Scientist: Which surface does this minibinder cover on its target, the PhnB-like domain-containing protein from Alcanivorax?

The target, possibly one domain of that protein: MSEVRLNPYLNFPGNCRDAFDFYAGVLQAEISFLITMGESPMANEVPAESHHHICHVCLEGEGIVLMGSDCPPETYEKPQGTIINVQAETTERAEAIFAALSDGGEIRMPMEETFWAKRFGMCIDRFGVPWMLNCDKPMP

The 63-residue starting binder: SRLRLYWNYFQLVRGFLEKELGKEMADKLEEEIMKVENEKEFRALMKKIQKLIAERRKEREAQ

Predicted starting complex, target first:
């Protein structure tokens, strides 16, 4: 089996754990791997106050793989020009995920029917991560 | 599988381990990671690696 897999890798300025706990609930997915800086081989590369920061985390669910880490706050940059797309099978699921992701964040396009989708919406979540939700129209 | 996740993480940090401990030790640690069966064993290996790095750094400082 020849495989190339493509998964988002997200960086945070120290709150990666909170973000991934949030995503696990919203996406009904599990944190399958998590190691802090203090537990990692690089523990002595960072100050003690950063030992609780996430060195690497993986979130997994049906059709979902999302990875992330914390970086030094002074090197952190909010995501720009990149949006994570979530495809949902039903309008009910799309609405629920969008409502959860956008809560405490910013709605860029409200969740509505468009000419290409039964439901489409765009938001930036409370952690600064941009998302779009798609629920496709059925094929003719 | 969780074994795949431990393996993938080891590959992420392997370059750092080679720099700190040398290629021979990194190869040995890679063999050890392949035998890890659960989270408890994975974390024990991480602690072992931390100690190895600390010991090697102390040896370099003493020279």
């Amino acid at each position: 089996m020849s495989e190339v897999r493509l998964n988002p890798y997200l960086n945070f300025p120290g709150n990666c754990r909170d973000a991934f706990d949030f995503y696990a609930g919203v996406l009904q997915a599990e944190i399958s791997f998590l190691i802090t800086m203090g537990e990692s081989p690089m523990a002595n590369e960072v100050p003690a106050e950063s030992h609780h920061h996430i060195c690497h985390v993986c979130l997994e669910g049906e059709g979902i793989v999302l990875m992330g880490s914390d970086c030094p706050p002074e090197t952190y940059e909010k995501p720009q020009g990149t949006i994570i797309n979530v495809q949902a099978e039903t309008t009910e699921r799309a609405e629920a995920i969008f409502a959860a992701l956008s809560d405490g964040g910013e709605i860029r396009m409200p969740m509505e029917e468009t000419f290409w989708a039964k439901r489409f919406g765009m938001c930036i979540d409370r952690f600064g991560v941009p998302w779009m939700l798609n629920c496709d129209k059925p094929m003719p | 599988s969780r074994l795949r996740l431990y393996w993938n993480y080891f590959q992420l940090v392997r370059g750092f381990l080679e720099k700190e401990l040398g290629k021979e030790m990194a190869d040995k640690l890679e063999e050890e990671i392949m035998k890890v069966e659960n989270e408890k064993e994975f974390r024990a290996l991480m602690k072992k690696i931390q100690k190895l790095i600390a010991e090697r750094r102390k040896e370099r400082e003493a020279q």

Colleague: It covers strands bearing the target's Phe33, Ile35 and His56, a loop with Pro41 and Met42, and helical segments with Glu39 and Glu45. The binder's first and third helices face this surface. All structures and mutation effects here are inferred from computer predictions, not measured.

Scientist: What does the first round give, with lysine in place of the binder's Phe16 and tyrosine in place of Phe42?

Colleague: It scores far below the start, which remains the current lead. Phe16, on the first helix, rests against target Pro41, Met42 and Glu45; Phe42, on the third, meets target Phe33 and Ile35. Added polarity may suit these largely nonpolar contacts poorly, but the variant cannot be placed reliably.

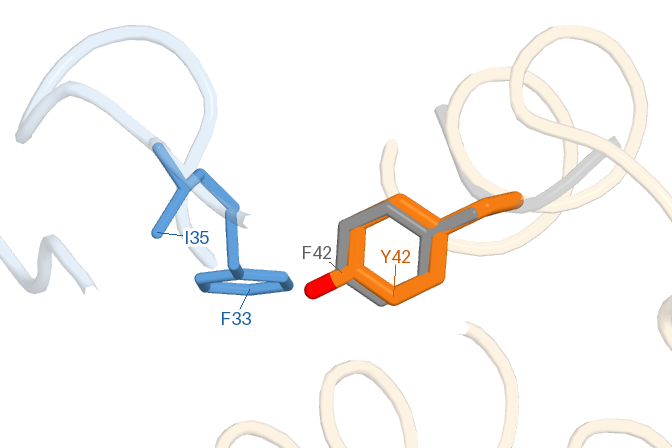
Tyrosine (orange) in place of Phe42 (gray) is shown by target Phe33 and Ile35 (blue), with the variant laid onto the earlier pose. Dashes in these pictures mark polar contacts in a single prediction; the text follows the consensus of the predictions, so the two can differ.

Scientist: And lysine in place of Arg4, with alanine in place of Phe16?

Colleague: That underperforms in silico. Arg4, on the first helix, forms a salt bridge with target Glu60, and lysine keeps its charge, while alanine removes Phe16's ring. Lost packing is a plausible cause, though the mutations come together and the new pose is uncertain.

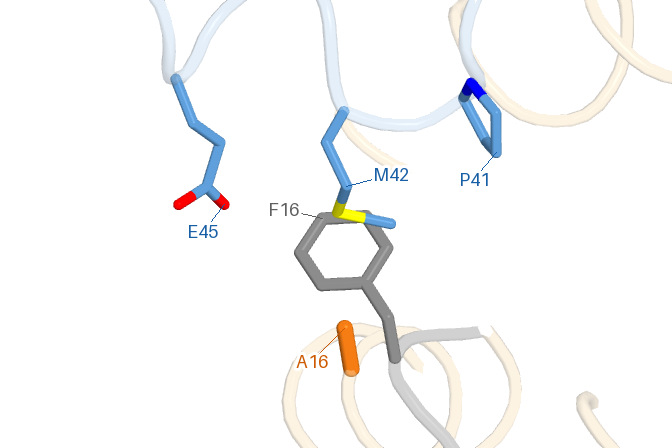
Alanine in place of Phe16 is shown by target Pro41, Met42 and Glu45.

Scientist: What about phenylalanine in place of Val13, tryptophan in place of Phe16 and methionine in place of Leu17?

Colleague: They are predicted to impair binding severely. The original first-helix residues together cover target Pro41 and Met42. Larger side chains might crowd that loop, but there is no dependable pose to confirm it.

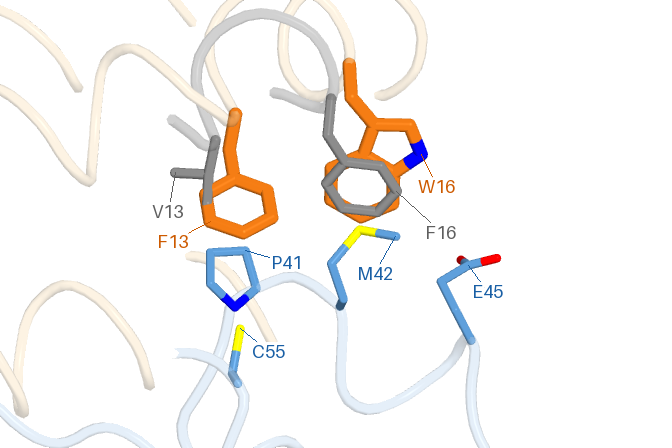
Tryptophan in place of Phe16 and phenylalanine in place of Val13 appear with target Pro41, Met42, Glu45 and Cys55.

Scientist: Serine in place of Tyr9, with lysine in place of Arg43?

Colleague: Far inferior by the score. The binder's Tyr9 reaches from the first helix to target Phe33, Ile35, Pro41, Cys55 and His56. Arg43, on the third, hydrogen-bonds to the target's Leu34 backbone and pairs with its Glu39. Serine probably leaves a gap, although the placement is unreliable and neither mutation is isolated.

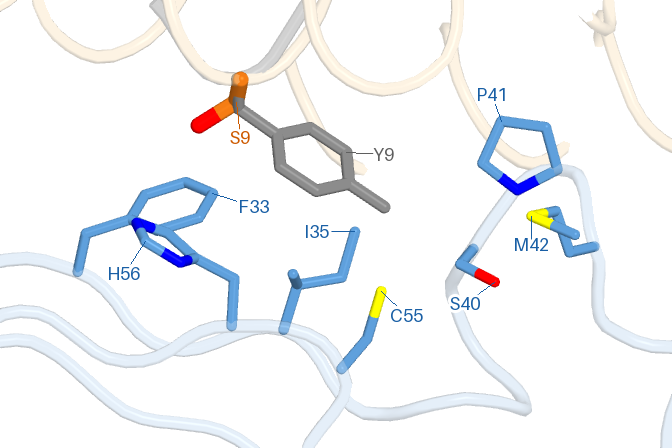
Serine in place of Tyr9 is shown among target Phe33, Ile35, Pro41 and His56.

Scientist: And phenylalanine in place of Tyr9?

Colleague: It outperforms the start in silico and becomes the current lead. The ring keeps the same neighbours and sheds only its hydroxyl, suggesting that this mostly hydrophobic site prefers a nonpolar aromatic.

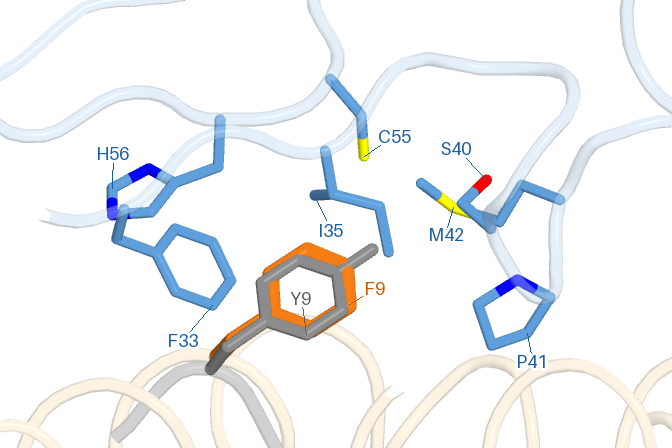
Phenylalanine in place of Tyr9 is shown among target Phe33, Ile35, Pro41 and His56.

Scientist: How about methionine in place of Leu12 and lysine in place of Arg57?

Colleague: The pair is predicted to improve binding, and both carry forward. Met12, on the first helix, lies against target His56 as leucine does, and Lys57, on the third, preserves the salt bridge to target Glu45. These unchanged contacts don't explain the gain.

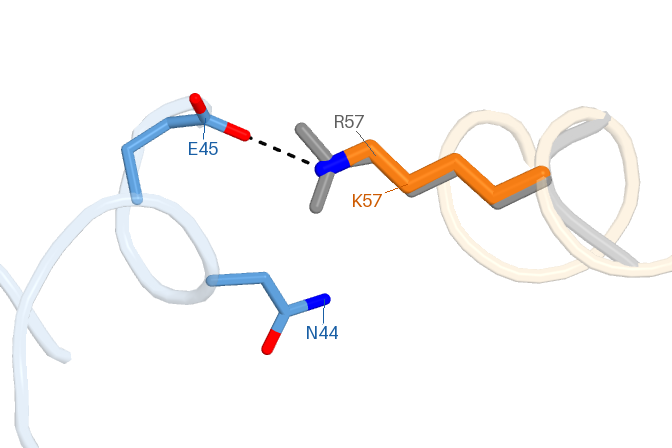
Lysine in place of Arg57 appears beside target Asn44 and Glu45.

Scientist: Tyrosine in place of Phe16?

Colleague: It scores about level with the current lead, so it isn't kept. The ring retains its packing and adds a hydrogen bond to target Glu45, perhaps worth little in competition with water.

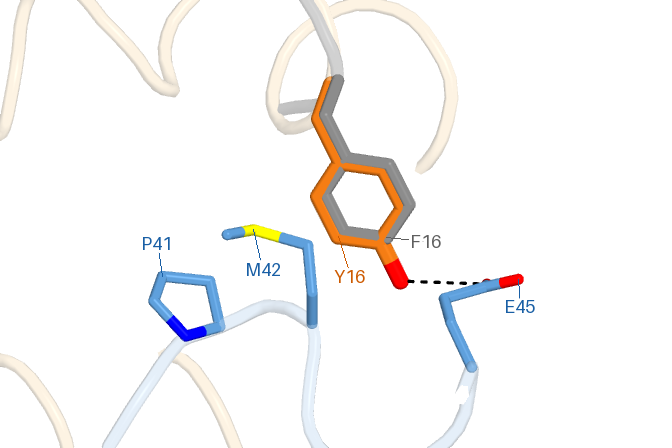
Tyrosine in place of Phe16 appears with target Pro41, Met42 and Glu45.

Scientist: What of histidine in place of Leu5 and leucine in place of Arg43?

Colleague: Predicted binding hardly changes, and the lead stands. His5, on the first helix, keeps leucine's contacts with target Ser32, Phe33 and Cys58, adding hydrogen bonds to target Ser32 and Glu60. Leu43 trades arginine's polar bonds for packing against target Glu39, and binder Gln50 stops packing against target Ser40. Gains and losses may cancel, or all be small.

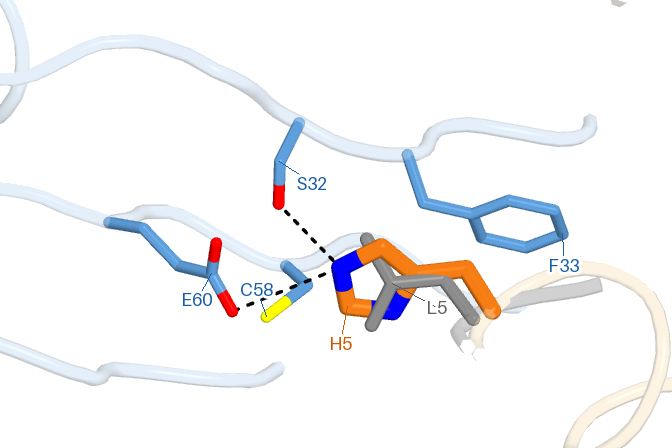
Histidine in place of Leu5 appears with target Ser32, Phe33, Cys58 and Glu60.

Scientist: Lysine in place of Arg2, tyrosine in place of Phe16 and leucine in place of Arg43?

Colleague: Roughly a tie in silico, so none is adopted. Lys2, on the first helix, keeps the hydrogen bond to the target's Ser32 backbone but loses the salt bridge to its Glu30. Tyr16 again bonds to target Glu45, and Leu43 leans on target Ile35 and Glu39.

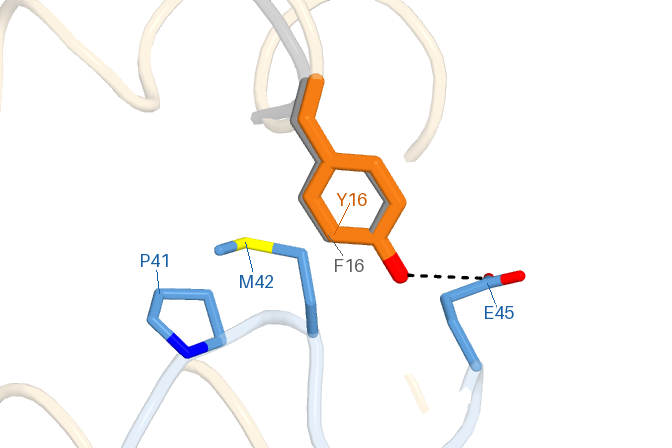
Target Pro41, Met42 and Glu45 are drawn with tyrosine in place of binder Phe16.

Scientist: Isoleucine in place of Phe42, tyrosine in place of Arg43 and tryptophan in place of Ile53?

Colleague: This round scores far below the current lead. It alters third-helix contacts with the target's Phe33, Ile35, Glu39 and, through binder Ile53, Pro41. A lost ring or added bulk could spoil the fit, but no trustworthy pose emerges.

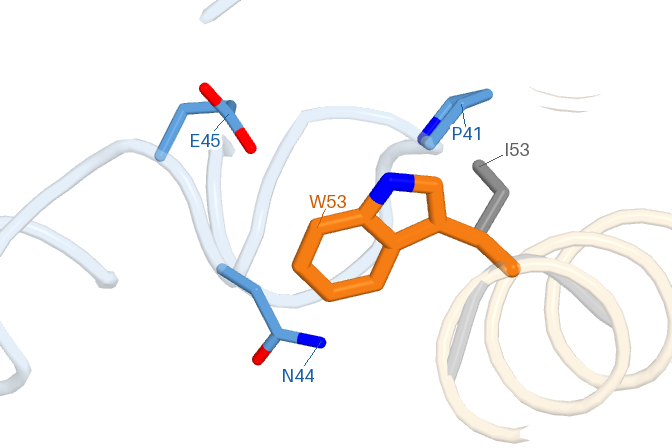
Tryptophan in place of Ile53, laid onto the earlier pose, appears with target Pro41, Asn44 and Glu45.

Scientist: And leucine in place of Ala54?

Colleague: About equal by the score, so alanine stays. Either side chain only grazes target Asn44 from the third helix, which probably explains the indifference.

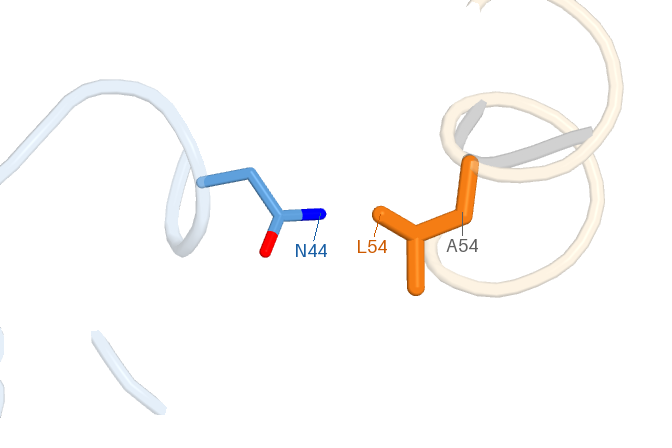
Leucine in place of Ala54 is shown near target Asn44.

Scientist: What about just lysine in place of Arg2 and leucine in place of Arg43?

Colleague: They score alongside the current lead without replacing it. Lys2 now merely brushes target Ser32, and Leu43 rests on target Glu39. Both arginines' salt bridges appear dispensable.

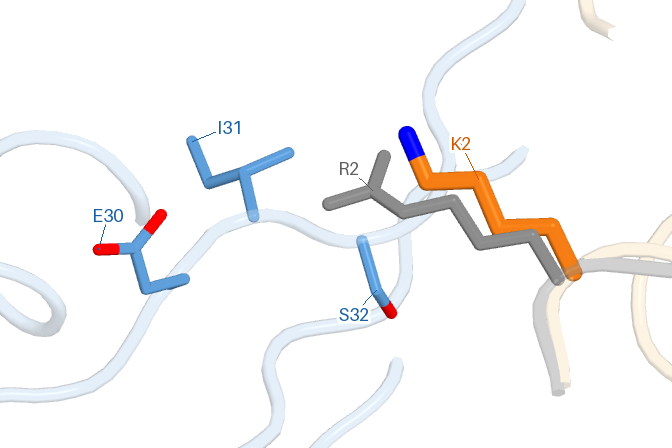
Lysine in place of Arg2 appears with target Glu30, Ile31 and Ser32.

Scientist: Glutamate in place of Arg4, valine in place of Met12 and lysine in place of Gln50?

Colleague: The combination underperforms heavily in silico. Glu4 turns a like-charge encounter with target Arg5 into a salt bridge, but Val12 loses target His56, and binder Val13 loses target Met42. Gln50, on the third helix, hydrogen-bonds to the target backbone at Gly38, Glu39 and Ser40; lysine keeps only the Gly38 bond. Together, these losses apparently outweigh the new pairing.

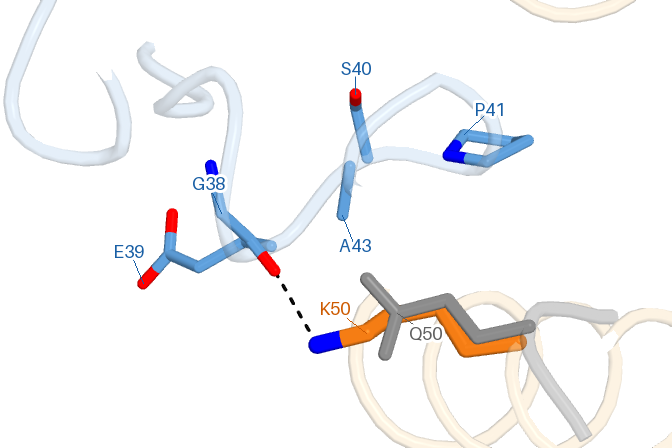
Lysine in place of Gln50 appears with target Gly38, Glu39 and Ser40.

Scientist: Aspartate in place of Asn8, tyrosine in place of Phe16 and glutamine in place of the binder's Glu30?

Colleague: That is superior by the score, and all three join the current lead. Asp8, on the first helix, forms a salt bridge with target Arg5, where asparagine has no lasting contact. Tyr16 bonds to target Glu45, while position 30, on the second helix, stays out of the interface. Since tyrosine alone is neutral, the salt bridge is a plausible contributor, but nothing isolates it.

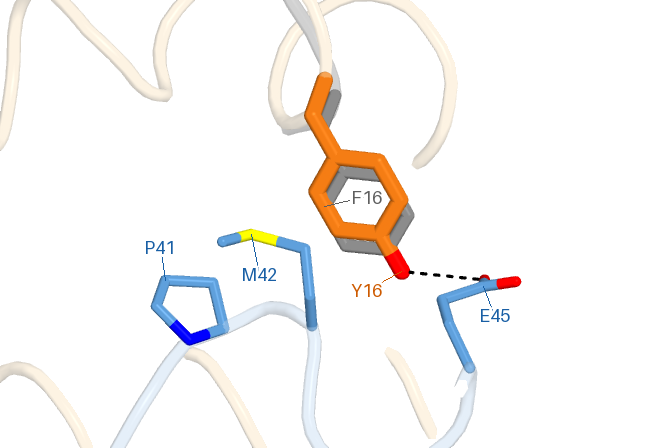
Tyrosine in place of Phe16 is drawn beside target Pro41, Met42 and Glu45.

Scientist: How does arginine in place of Tyr16 fare?

Colleague: It is predicted to impair binding, so tyrosine stays. Arginine pairs with target Glu45, but binder Lys57 loses that partner. Binder positions 16 and 17 both let go of target Pro41, and nearby packing rearranges. The ring seems more useful here than a charge.

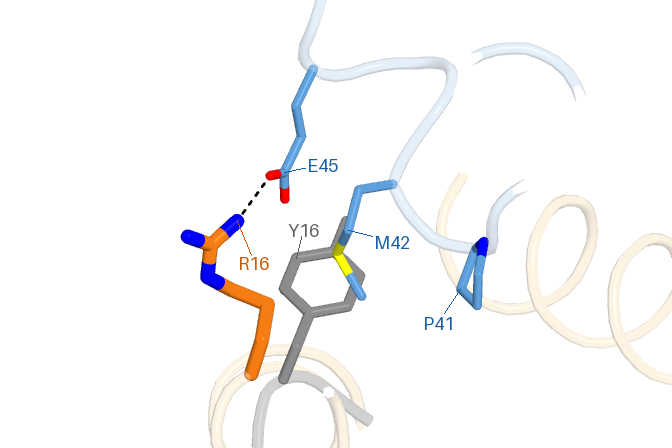
Arginine in place of Tyr16 appears with target Pro41, Met42 and Glu45.

Scientist: Arginine in place of Glu37, leucine in place of Arg43 and glutamine in place of Lys57?

Colleague: There is no clear difference in silico, and the lead holds. Position 37, in a binder loop, has no persistent target contact either way. Leu43 again packs against target Glu39, and Gln57 exchanges a salt bridge for hydrogen bonds to target Asn44 and Glu45, which may compensate.

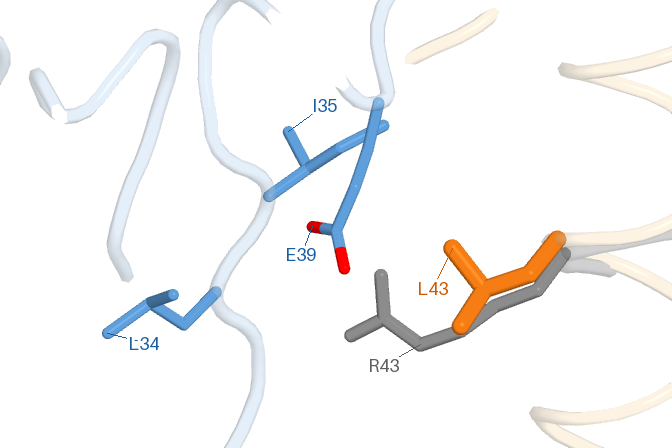
Leucine in place of Arg43 appears with target Leu34, Ile35 and Glu39.

Scientist: And histidine in place of Leu5 by itself?

Colleague: It scores much like the current lead, so leucine remains. Histidine keeps the packing and bonds to target Ser32 and Glu60, while binder Arg2 loses its packing against that serine. The extra hydrogen bonds bring no evident net benefit.

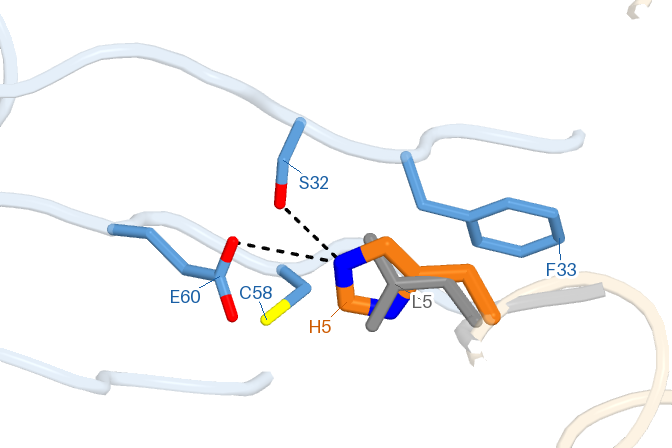
Histidine in place of Leu5 is drawn beside target Ser32, Phe33, Cys58 and Glu60.

Scientist: Phenylalanine in place of Met12, isoleucine in place of Tyr16 and tyrosine in place of Phe42?

Colleague: Greatly inferior by the score. These reshape the residues facing target His56, the Pro41 loop and Phe33 at once. Both variants containing Tyr42 fare badly, but both also lose the ring at 16, and without a credible pose the cause stays open.

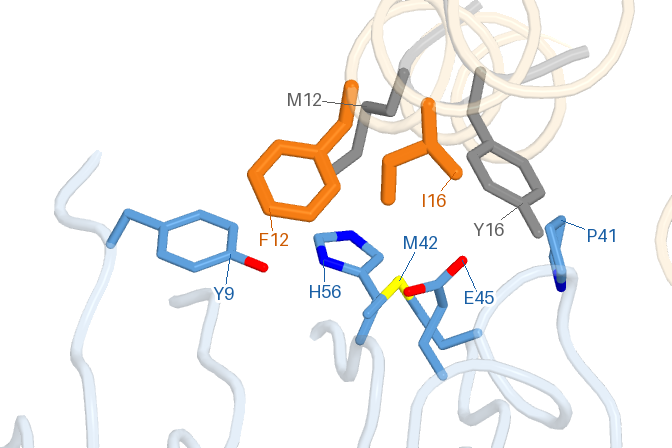
Isoleucine in place of Tyr16 and phenylalanine in place of Met12 appear with target Pro41, Met42, Glu45 and His56.

Scientist: Serine in place of Leu5, tryptophan in place of Arg43 and histidine in place of Met46?

Colleague: They are predicted to impair binding sharply. Ser5 keeps target Phe33 but loses Ser32 and Cys58. Trp43 swaps polar bonds for packing against target Ile35 and Glu39, and His46, on the third helix, meets target Ile35 and Pro41 as methionine does, but is more polar. Poorer hydrophobic coverage may be responsible, despite a new hydrogen bond from the binder's Ser1 backbone to target Glu60.

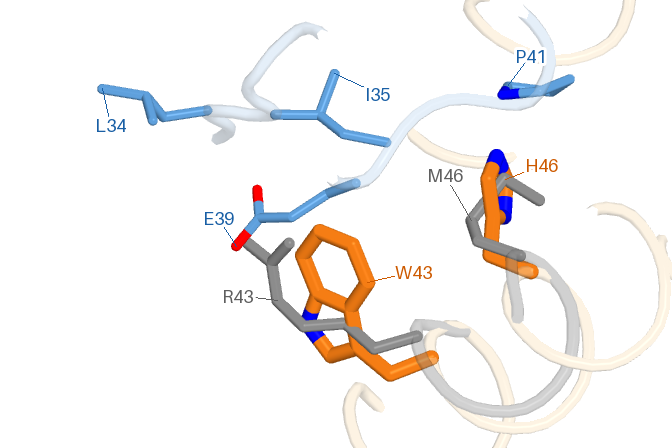
Histidine in place of Met46 and tryptophan in place of Arg43 appear with target Leu34, Ile35, Glu39 and Pro41.

Scientist: Which design is best overall?

Colleague: The one carrying Asp8, Phe9, Met12, Tyr16, Gln30 and Lys57. It scores far above the start, with a confidently predicted interface.

Its sequence: SRLRLYWDFFQMVRGYLEKELGKEMADKLQEEIMKVENEKEFRALMKKIQKLIAERKKEREAQ

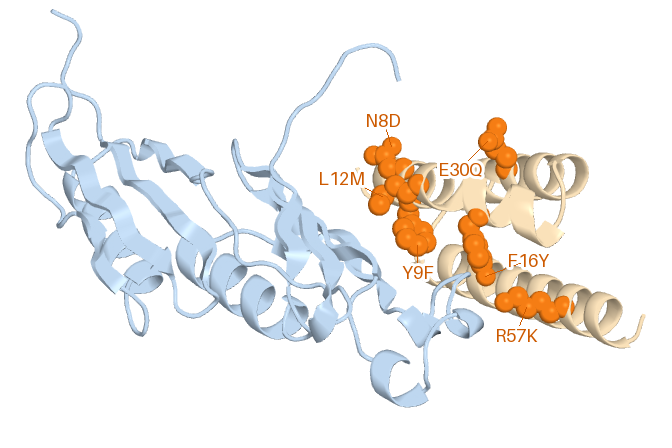
The whole final complex shows the target in pale blue and the binder in pale orange, with side chains that differ from the start as orange spheres.

Scientist: So what does this target want from a binder?

Colleague: The predictions favor hydrophobic coverage of the target's Phe33, Ile35, Pro41 and Met42. On the binder, that means phenylalanine at 9 and phenylalanine or tyrosine at 16. Less directly, combined mutations support keeping Phe42, aliphatic residues at 13, 17, 46 and 53, a side chain at 12 long enough to reach target His56, and Gln50 for bonding to the target backbone.

Polar contacts elsewhere look more flexible: binder positions 2, 43 and 57 can give up their salt bridges, and 5 accepts leucine or histidine. An acid at 8, facing target Arg5, may help. The predictions argue against arginine at 16 and, more tentatively, against shrinking 5, 9 or 12 or crowding the target's Pro41 loop with several larger side chains.